A loop phenylalanine offered the only aromatic side chain in the binding site, beside helices that mixed hydrophobic residues with charged ones. It belonged to the target, an NADH-ubiquinone oxidoreductase 51 kDa subunit iron-sulphur binding domain-containing protein from an unclassified Desulfotomaculum.

Target sequence: MSKNTVLKKYAALVMDEDADVVDVLQNVLHYYNRESCGHCAPCRVGTSLLVKIIDQLASNVGEKGDLDQLLKISKVMRDTSFCPVGQAPYTPISSALKNFQDQLLQHVK

Starting minibinder, 78 residues: SSDDEDIEIIVKFMEKMSEIVKEVREGKLSPEEVREAIEKLREAVESMEVPEEIKELLEELIDHFAKVIEAIMKEREN

Predicted starting complex, target first:
Amino acid sequence: MSKNTVLKKYAALVMDEDADVVDVLQNVLHYYNRESCGHCAPCRVGTSLLVKIIDQLASNVGEKGDLDQLLKISKVMRDTSFCPVGQAPYTPISSALKNFQDQLLQHVK
Amino acid sequence: SSDDEDIEIIVKFMEKMSEIVKEVREGKLSPEEVREAIEKLREAVESMEVPEEIKELLEELIDHFAKVIEAIMKEREN
């Protein structure tokens, strides 16, 4: 099993009943930010923005538009990054927004 | 907050660049139209009332997207 595959499957496919989706995303997005080599601007810039936004949500001070920004940033990263690290965050973010939007909205102030 | 406004500016810029890349992939822009679009984006960044760090970040994004566009256009020359 590759280093990123377990996290991607967990975040994209299944949340257990006790997991907080924001905590899961926070761990996943920080992982991608740490793995970014920094050479590709969409990846470096994008993962830094994603981490800032998810940290605000985890601290319950996010804004309603933050969820939309997570999706917008990750979509651009998917479409314009040269490396798999920058292309990866879209899947768990889109899955979380599709399947756990009400839980995510509980973190918006 | 100031951070939220900076994020929004950067995200809008990334989306605009992504739209241009998409139009290039679809063959809707000539090389001259691409060059003009890139120059206008650089001029817009220079005129923005944002911190220098944000301007540098936006310029790096423009440089990257220009490389993506160049790669797409070289494939089409064949």
């Amino acid at each position: 099993m590759s280093k990123n595959t377990v996290l991607k499957k967990y975040a994209a496919l299944v949340m257990d009943e006790d997991a907080d989706v924001v905590d899961v995303l926070q761990n996943v997005l920080h992982y991608y930010n740490r793995e970014s080599c920094g050479h590709c601007a969409p990846c470096r810039v994008g993962t830094s923005l994603l981490v800032k936004i998810i940290d605000q949500l985890a601290s319950n001070v996010g804004e309603k538009g933050d969820l939309d920004q997570l999706l917008k940033i990750s979509k651009v990263m998917r479409d314009t990054s040269f490396c798999p690290v920058g292309q990866a965050p879209y899947t768990p973010i889109s899955s979380a927004l599709k399947n756990f939007q009400d839980q995510l909205l509980q973190h918006v102030k | 907050s100031s951070d939220d406004e900076d994020i929004e500016i950067i995200v809008k810029f990334m989306e605009k660049m992504s739209e241009i890349v998409k139009e290039v992939r679809e063959g809707k822009l000539s090389p001259e139209e691409v060059r003009e679009a890139i120059e206008k984006l650089r001029e817009a960044v220079e005129s923005m009332e944002v911190p220098e760090e944000i301007k540098e970040l936006l310029e790096e994004l423009i440089d990257h997207f220009a490389k993506v566009i160049e790669a797409i256009m070289k494939e089409r020359e064949n």

All structures and binding outcomes here were computed, and none was checked by experiment. The binder met the target through its first and third helices. Each candidate was built on the baseline, the best design up to that point. Residues belong to the binder unless assigned to the target.

The first candidate was Ile7Leu + Glu15Met + Phe65Tyr. Ile7 had rested against target Leu49 and Ile53, Glu15 had formed a salt bridge with target Lys72, and Phe65 had touched target Thr80. The combination severely compromised predicted affinity. No reliable complex emerged, so altered branching, lost charge and an added hydroxyl all remained suspects.

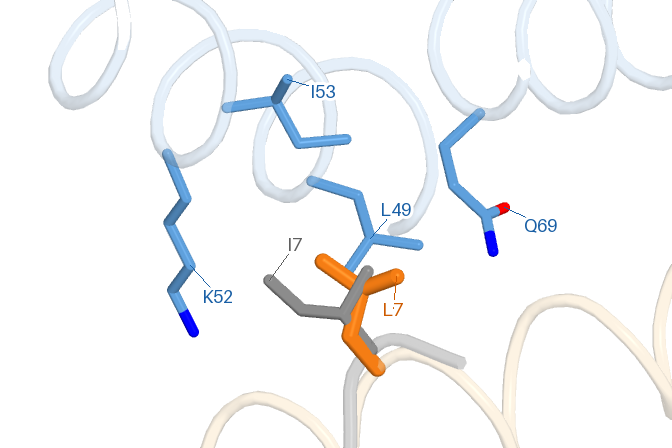
Ile7Leu near target Leu49, Lys52, Ile53 and Gln69, with the old side chain gray, the new one orange and target residues blue. The close-ups each come from a single predicted structure, whose polar contacts are dashed; the text follows the consensus of the predictions, so the two can differ.

In Asp4Gly + Glu8Gln + Ile10Leu, Asp4 had sat near the similarly charged target Glu63, Glu8 had grazed target Gln69, and Ile10 had met target Leu49. Given these replacements, the binder was expected to bind worse. Gly4 made no lasting contact, while the other two kept their partners. Glycine may have loosened the helix, or leucine fitted less well.

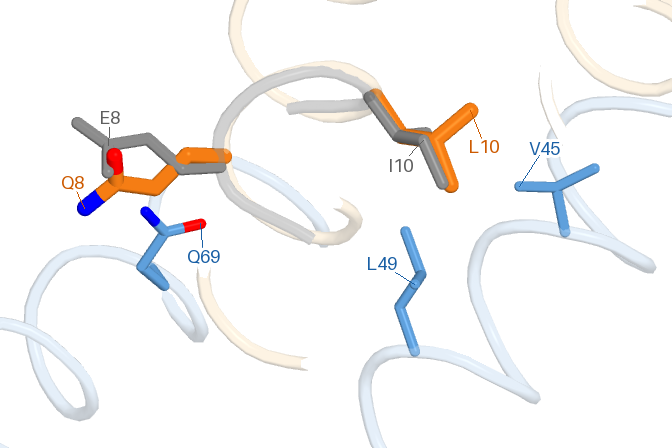
Ile10Leu and Glu8Gln with target Val45, Leu49 and Gln69.

Asp4Glu + Glu15Gln + Phe65Trp revisited the positions facing target Glu63, Lys72 and Thr80, respectively. The variant showed far weaker modelled binding than the baseline. Its placement was uncertain, although the bulky tryptophan could have crowded the surface around target Thr80.

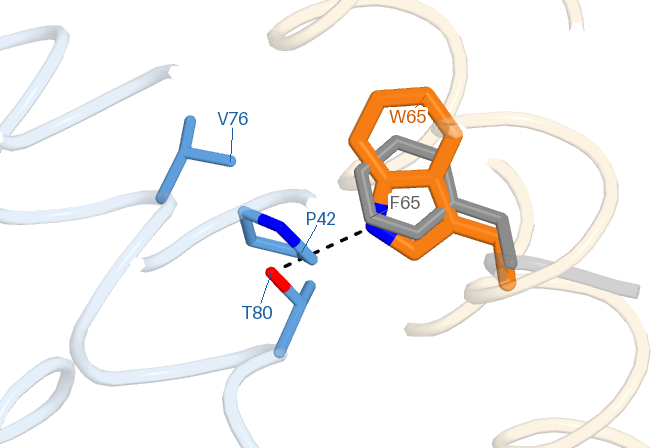
Phe65Trp with target Pro42, Val76 and Thr80.

Ile10Ala shortened a first-helix side chain that had leaned on target Leu49. This single replacement sharply reduced predicted affinity and left no dependable binding orientation. Position 10 apparently needed more hydrophobic bulk than a methyl group could supply.

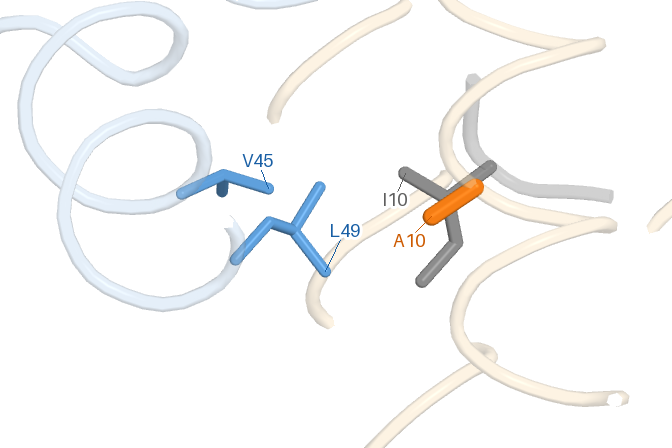
Ile10Ala beside target Val45 and Leu49.

Val68Leu lengthened a third-helix residue that had touched the loop phenylalanine, target Phe82. With it, the binder was predicted to bind better. Leu68 kept that contact and also reached target Thr80, suggesting that the extra carbon filled space valine had left open. This became the baseline.

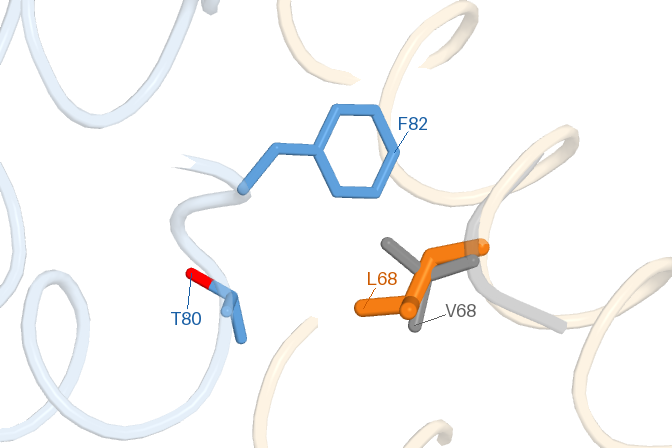
Val68Leu beside target Thr80 and Phe82.

Glu32Ala removed a second-helix charge that had no regular partner on the target. Computed binding was about level with the baseline. Alanine also stayed clear of the interface, the likely explanation, and was not retained.

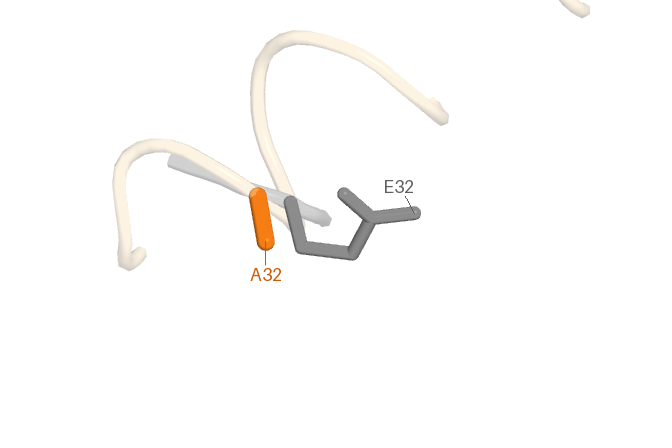
Glu32Ala, with no target residue near enough to draw.

Leu57Ser + Phe65Lys + Leu68Ile changed the third helix, where Leu57 had met target Val45, Phe65 target Thr80, and Leu68 target Thr80 and Phe82. The replacements greatly weakened predicted affinity. No trustworthy complex was obtained, but putting a small polar group and a charge on a hydrophobic face plausibly undermined its packing.

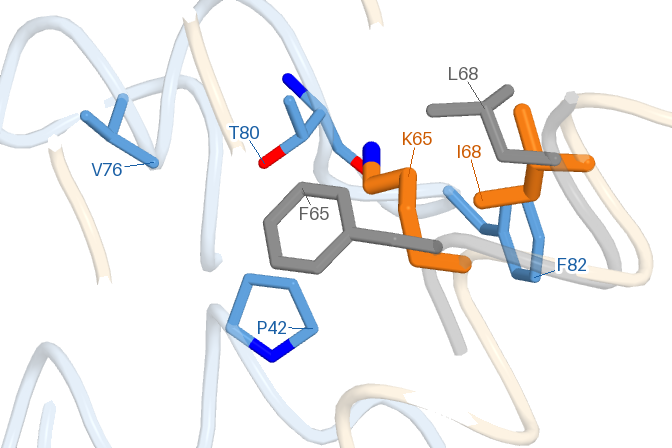
Phe65Lys and Leu68Ile, overlaid on the baseline's pose, with target Pro42, Val76, Thr80 and Phe82.

Next came Glu15Ser + Glu60Met + His64Phe. Glu15 had lain against target Lys72, and Glu60 had paired with target Arg44. His64 had touched target Pro42 and Phe82 while hydrogen-bonding to the backbone of target Thr80. So altered, the binder was expected to bind far worse. Its orientation was unresolved, but methionine could not supply the salt bridge, nor phenylalanine the hydrogen bond, and either loss may have mattered.

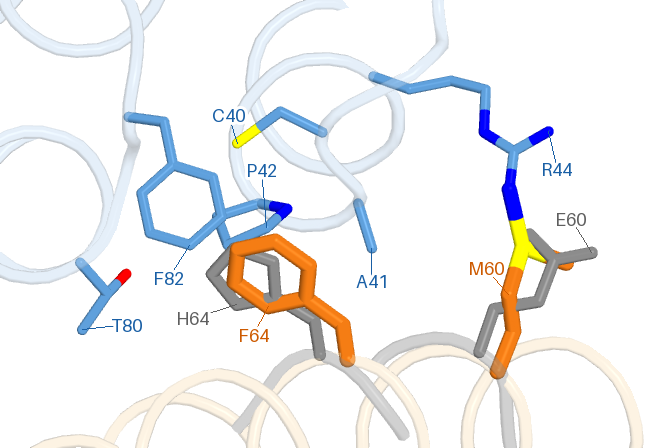
His64Phe and Glu60Met with target Pro42, Arg44, Thr80 and Phe82.

In Ile7Phe + Ile10Gln + Met14Asp, Ile7 had contacted target Leu49, Lys52 and Ile53, Ile10 target Leu49, and Met14 target Val76. Predicted binding fell far below the baseline's, with no convincing arrangement of the chains. Glutamine and aspartate probably suited this nonpolar patch poorly, since burying them costs favorable interactions with water.

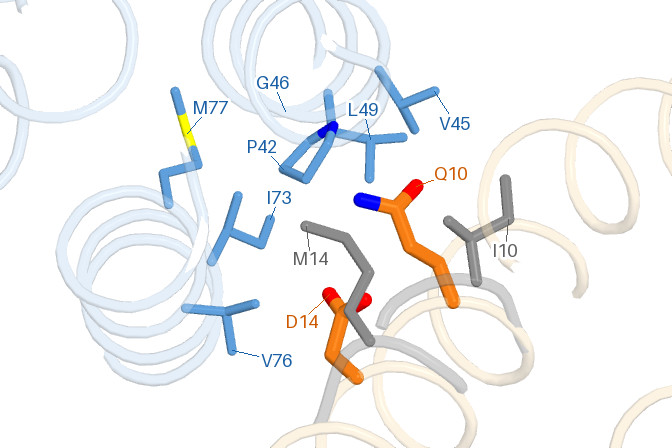
Met14Asp and Ile10Gln, overlaid on the baseline's pose, with target Val45, Leu49, Ile73 and Val76.

Glu60Gln + Leu61Ala + His64Arg replaced the partner of target Arg44, a leucine covering target Ala41, Pro42 and Val45, and the histidine bonded to target Thr80. The set badly compromised computed affinity. New contacts could not be assigned reliably; lost charge, lost packing and arginine's length were all possible causes.

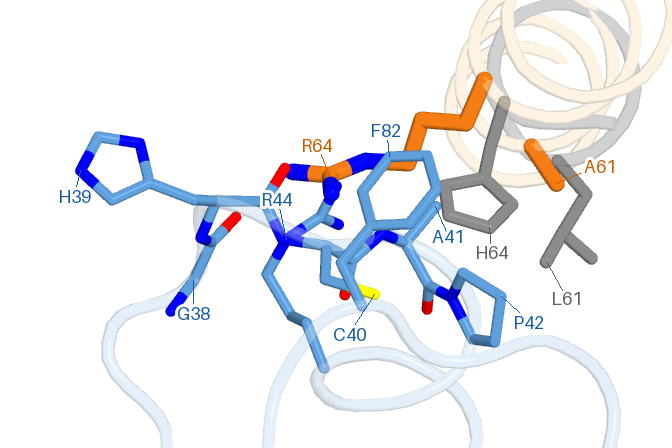
His64Arg and Leu61Ala, overlaid on the baseline's pose, with target Cys40, Ala41, Pro42 and Phe82.

In Ser47Gly + Phe65Ile + Ala71Arg, only Phe65 had held a consistent contact, with target Thr80. Given all three replacements, the binder was predicted to bind better. Neither Ile65 nor the second-helix Gly47 steadily touched the target, but Arg71 lay against target Phe82. Arginine's long chain and flat, charged tip suit aromatic rings, which may have helped, although no replacement was tested alone. All three entered the baseline.

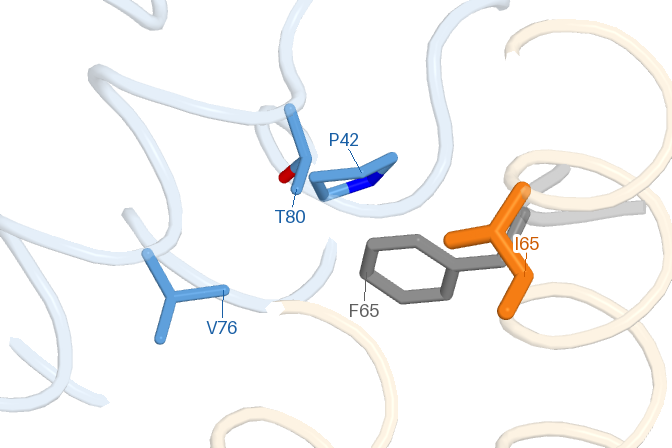
Phe65Ile with target Pro42, Val76 and Thr80.

Met14Glu + Leu57Gln + Glu60Tyr altered the partners of target Val76, Val45 and Arg44, respectively. The variant showed much weaker modelled binding than the baseline. Glu14 still met target Val76, but Ser18 lost its contact there, and Gln57 only brushed target Val45. Tyr60 lay against target Ala41, Arg44 and Val45 and hydrogen-bonded to the backbone of target Gly38, while His64 gained target Ala41. These additions apparently could not offset a lost salt bridge and polar groups facing valines.

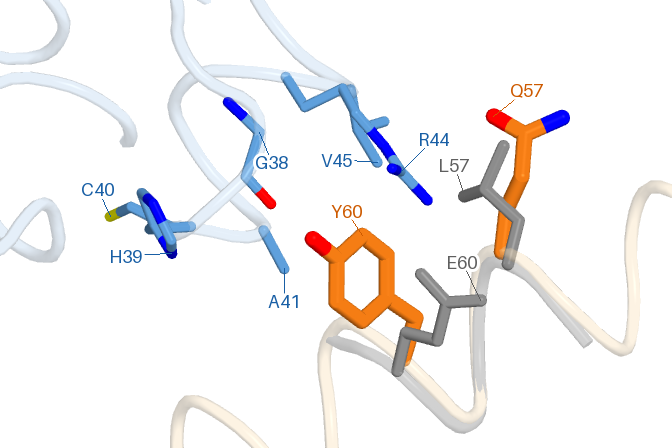
Glu60Tyr and Leu57Gln with target Gly38, Ala41, Arg44 and Val45.

Met14Glu alone then replaced the methionine on target Val76. It lowered predicted affinity, though less than the triple replacement had. Glu14 kept the contact and Val11 gained target Gln69, but Ser18 again lost target Val76. A charge on this hydrophobic surface was probably costly, and the previous candidate's other replacements seemed together to have added harm.

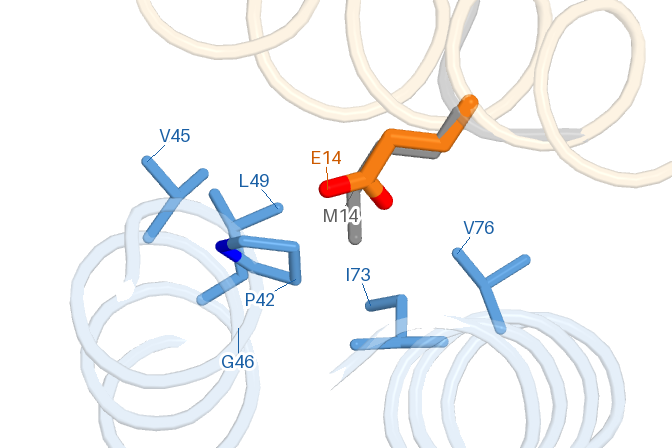
Met14Glu with target Pro42, Leu49, Ile73 and Val76.

In Ile7Trp + Glu15Ser + His64Asn, Ile7 had touched target Leu49 and Ile53, Glu15 target Lys72, and His64 target Pro42, Thr80 and Phe82. With these changes, the binder was expected to bind far worse. It found no well-defined placement; an oversized tryptophan or the shorter reach of serine and asparagine might have been responsible.

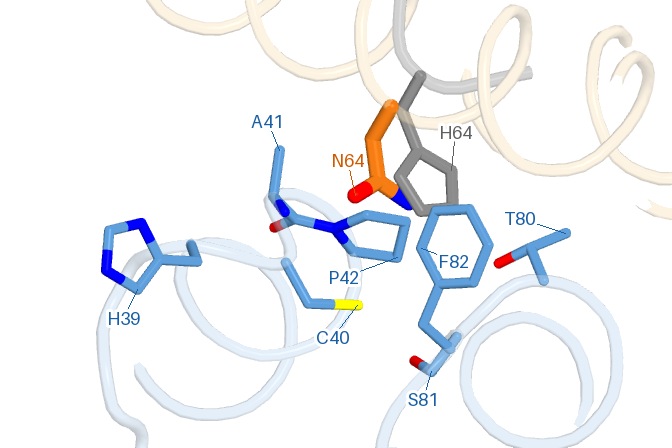
His64Asn with target Cys40, Pro42, Thr80 and Phe82.

Glu8Arg + Met14Trp + Leu57Phe enlarged residues that had, respectively, skimmed target Gln69 and rested on target Val76 and Val45. Predicted binding was weaker than the baseline's. Arg8 and Phe57 kept the old contacts, while Trp14 spread over target Pro42, Gly46, Val76 and Met77 and hydrogen-bonded to target Thr80. However, Ser18 lost target Val76, Leu61 lost target Val45, and Asp4 approached the like charge of target Asp66. The added bulk may have made contacts at its neighbors' expense.

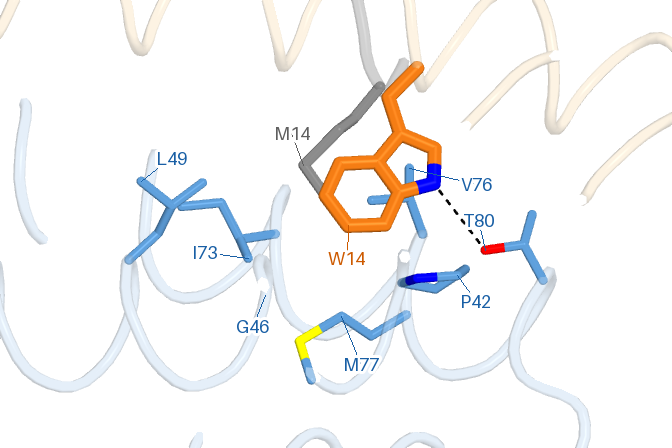
Met14Trp with target Pro42, Gly46, Val76, Met77 and Thr80.

In Glu8Asp + Glu60Asp + Lys67Val, Glu8 had scarcely reached target Gln69, Glu60 had paired with target Arg44, and Lys67 had touched target Phe82. The combination boosted predicted affinity. Asp8 hydrogen-bonded to target Gln69, which Val11 now also touched; Asp60 preserved the salt bridge, and Val67 stayed on target Phe82. Shorter side chains may have given up less freedom on binding, though their separate contributions were unknown. All three were carried forward.

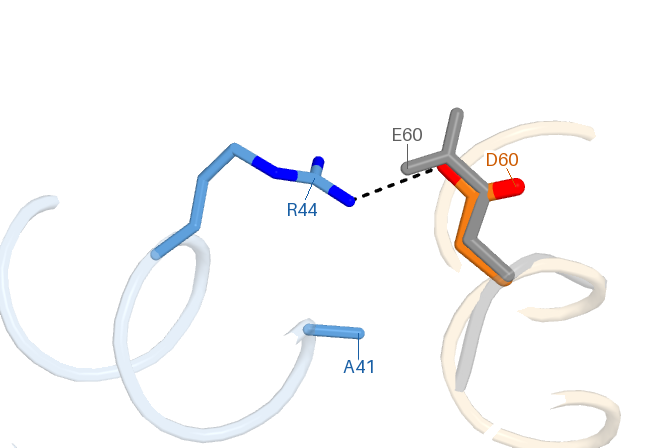
Glu60Asp beside target Ala41 and Arg44.

Asp4Asn neutralized the acid near target Glu63. Given this replacement, the binder was expected to bind about as before. Asn4 hydrogen-bonded to target Gln56, so the contacts did not explain the lack of gain. The baseline kept Asp4.

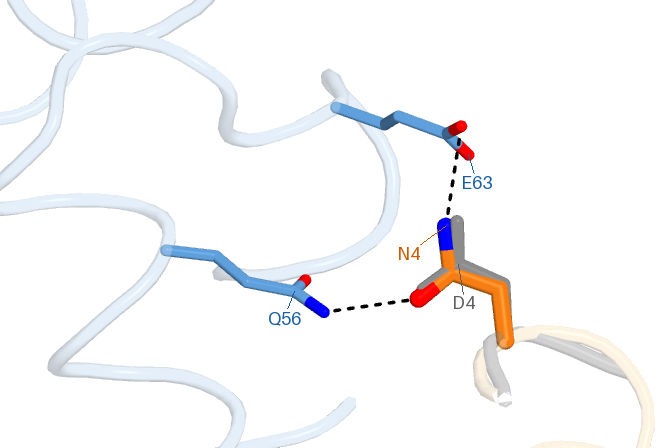
Asp4Asn beside target Gln56 and Glu63.

The best design carried Glu8Asp + Ser47Gly + Glu60Asp + Phe65Ile + Lys67Val + Val68Leu + Ala71Arg. Its interface was modelled with confidence, and its predicted binding far exceeded the starting design's.

Final sequence: SSDDEDIDIIVKFMEKMSEIVKEVREGKLSPEEVREAIEKLREAVEGMEVPEEIKELLEDLIDHIAVLIERIMKEREN

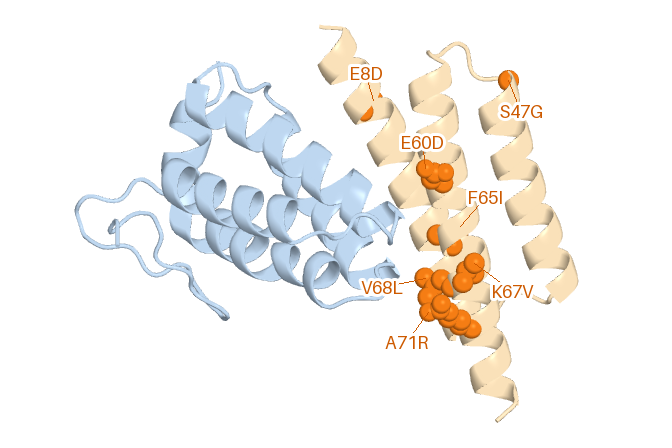
The final complex, with the target pale blue, the binder pale orange and side chains differing from the start as orange spheres.

On the first helix, the predictions favored moderately sized hydrophobic side chains: Ile7, Ile10, Val11 and Met14 across target Leu49, Ile53, Ile73 and Val76. Around them, Asp8 bonded to target Gln69, Glu15 met target Lys72, Ser18 touched target Val76, and Arg25 bonded to the backbone of target Asp79. On the third helix, they favored leucines at 57 and 61 over target Val45, an acid at 60 for target Arg44, and His64 for the backbone of target Thr80. Val67, Leu68 and Arg71 surrounded target Phe82, with Leu68 the only gain demonstrated in isolation.

The predictions disfavored alanine at 10 and negative charge at 14. On less direct evidence from combined replacements, they also argued against aromatics at 7, polar residues at 57, larger or charged residues at 65, and giving up Glu15, the acid at 60 or His64.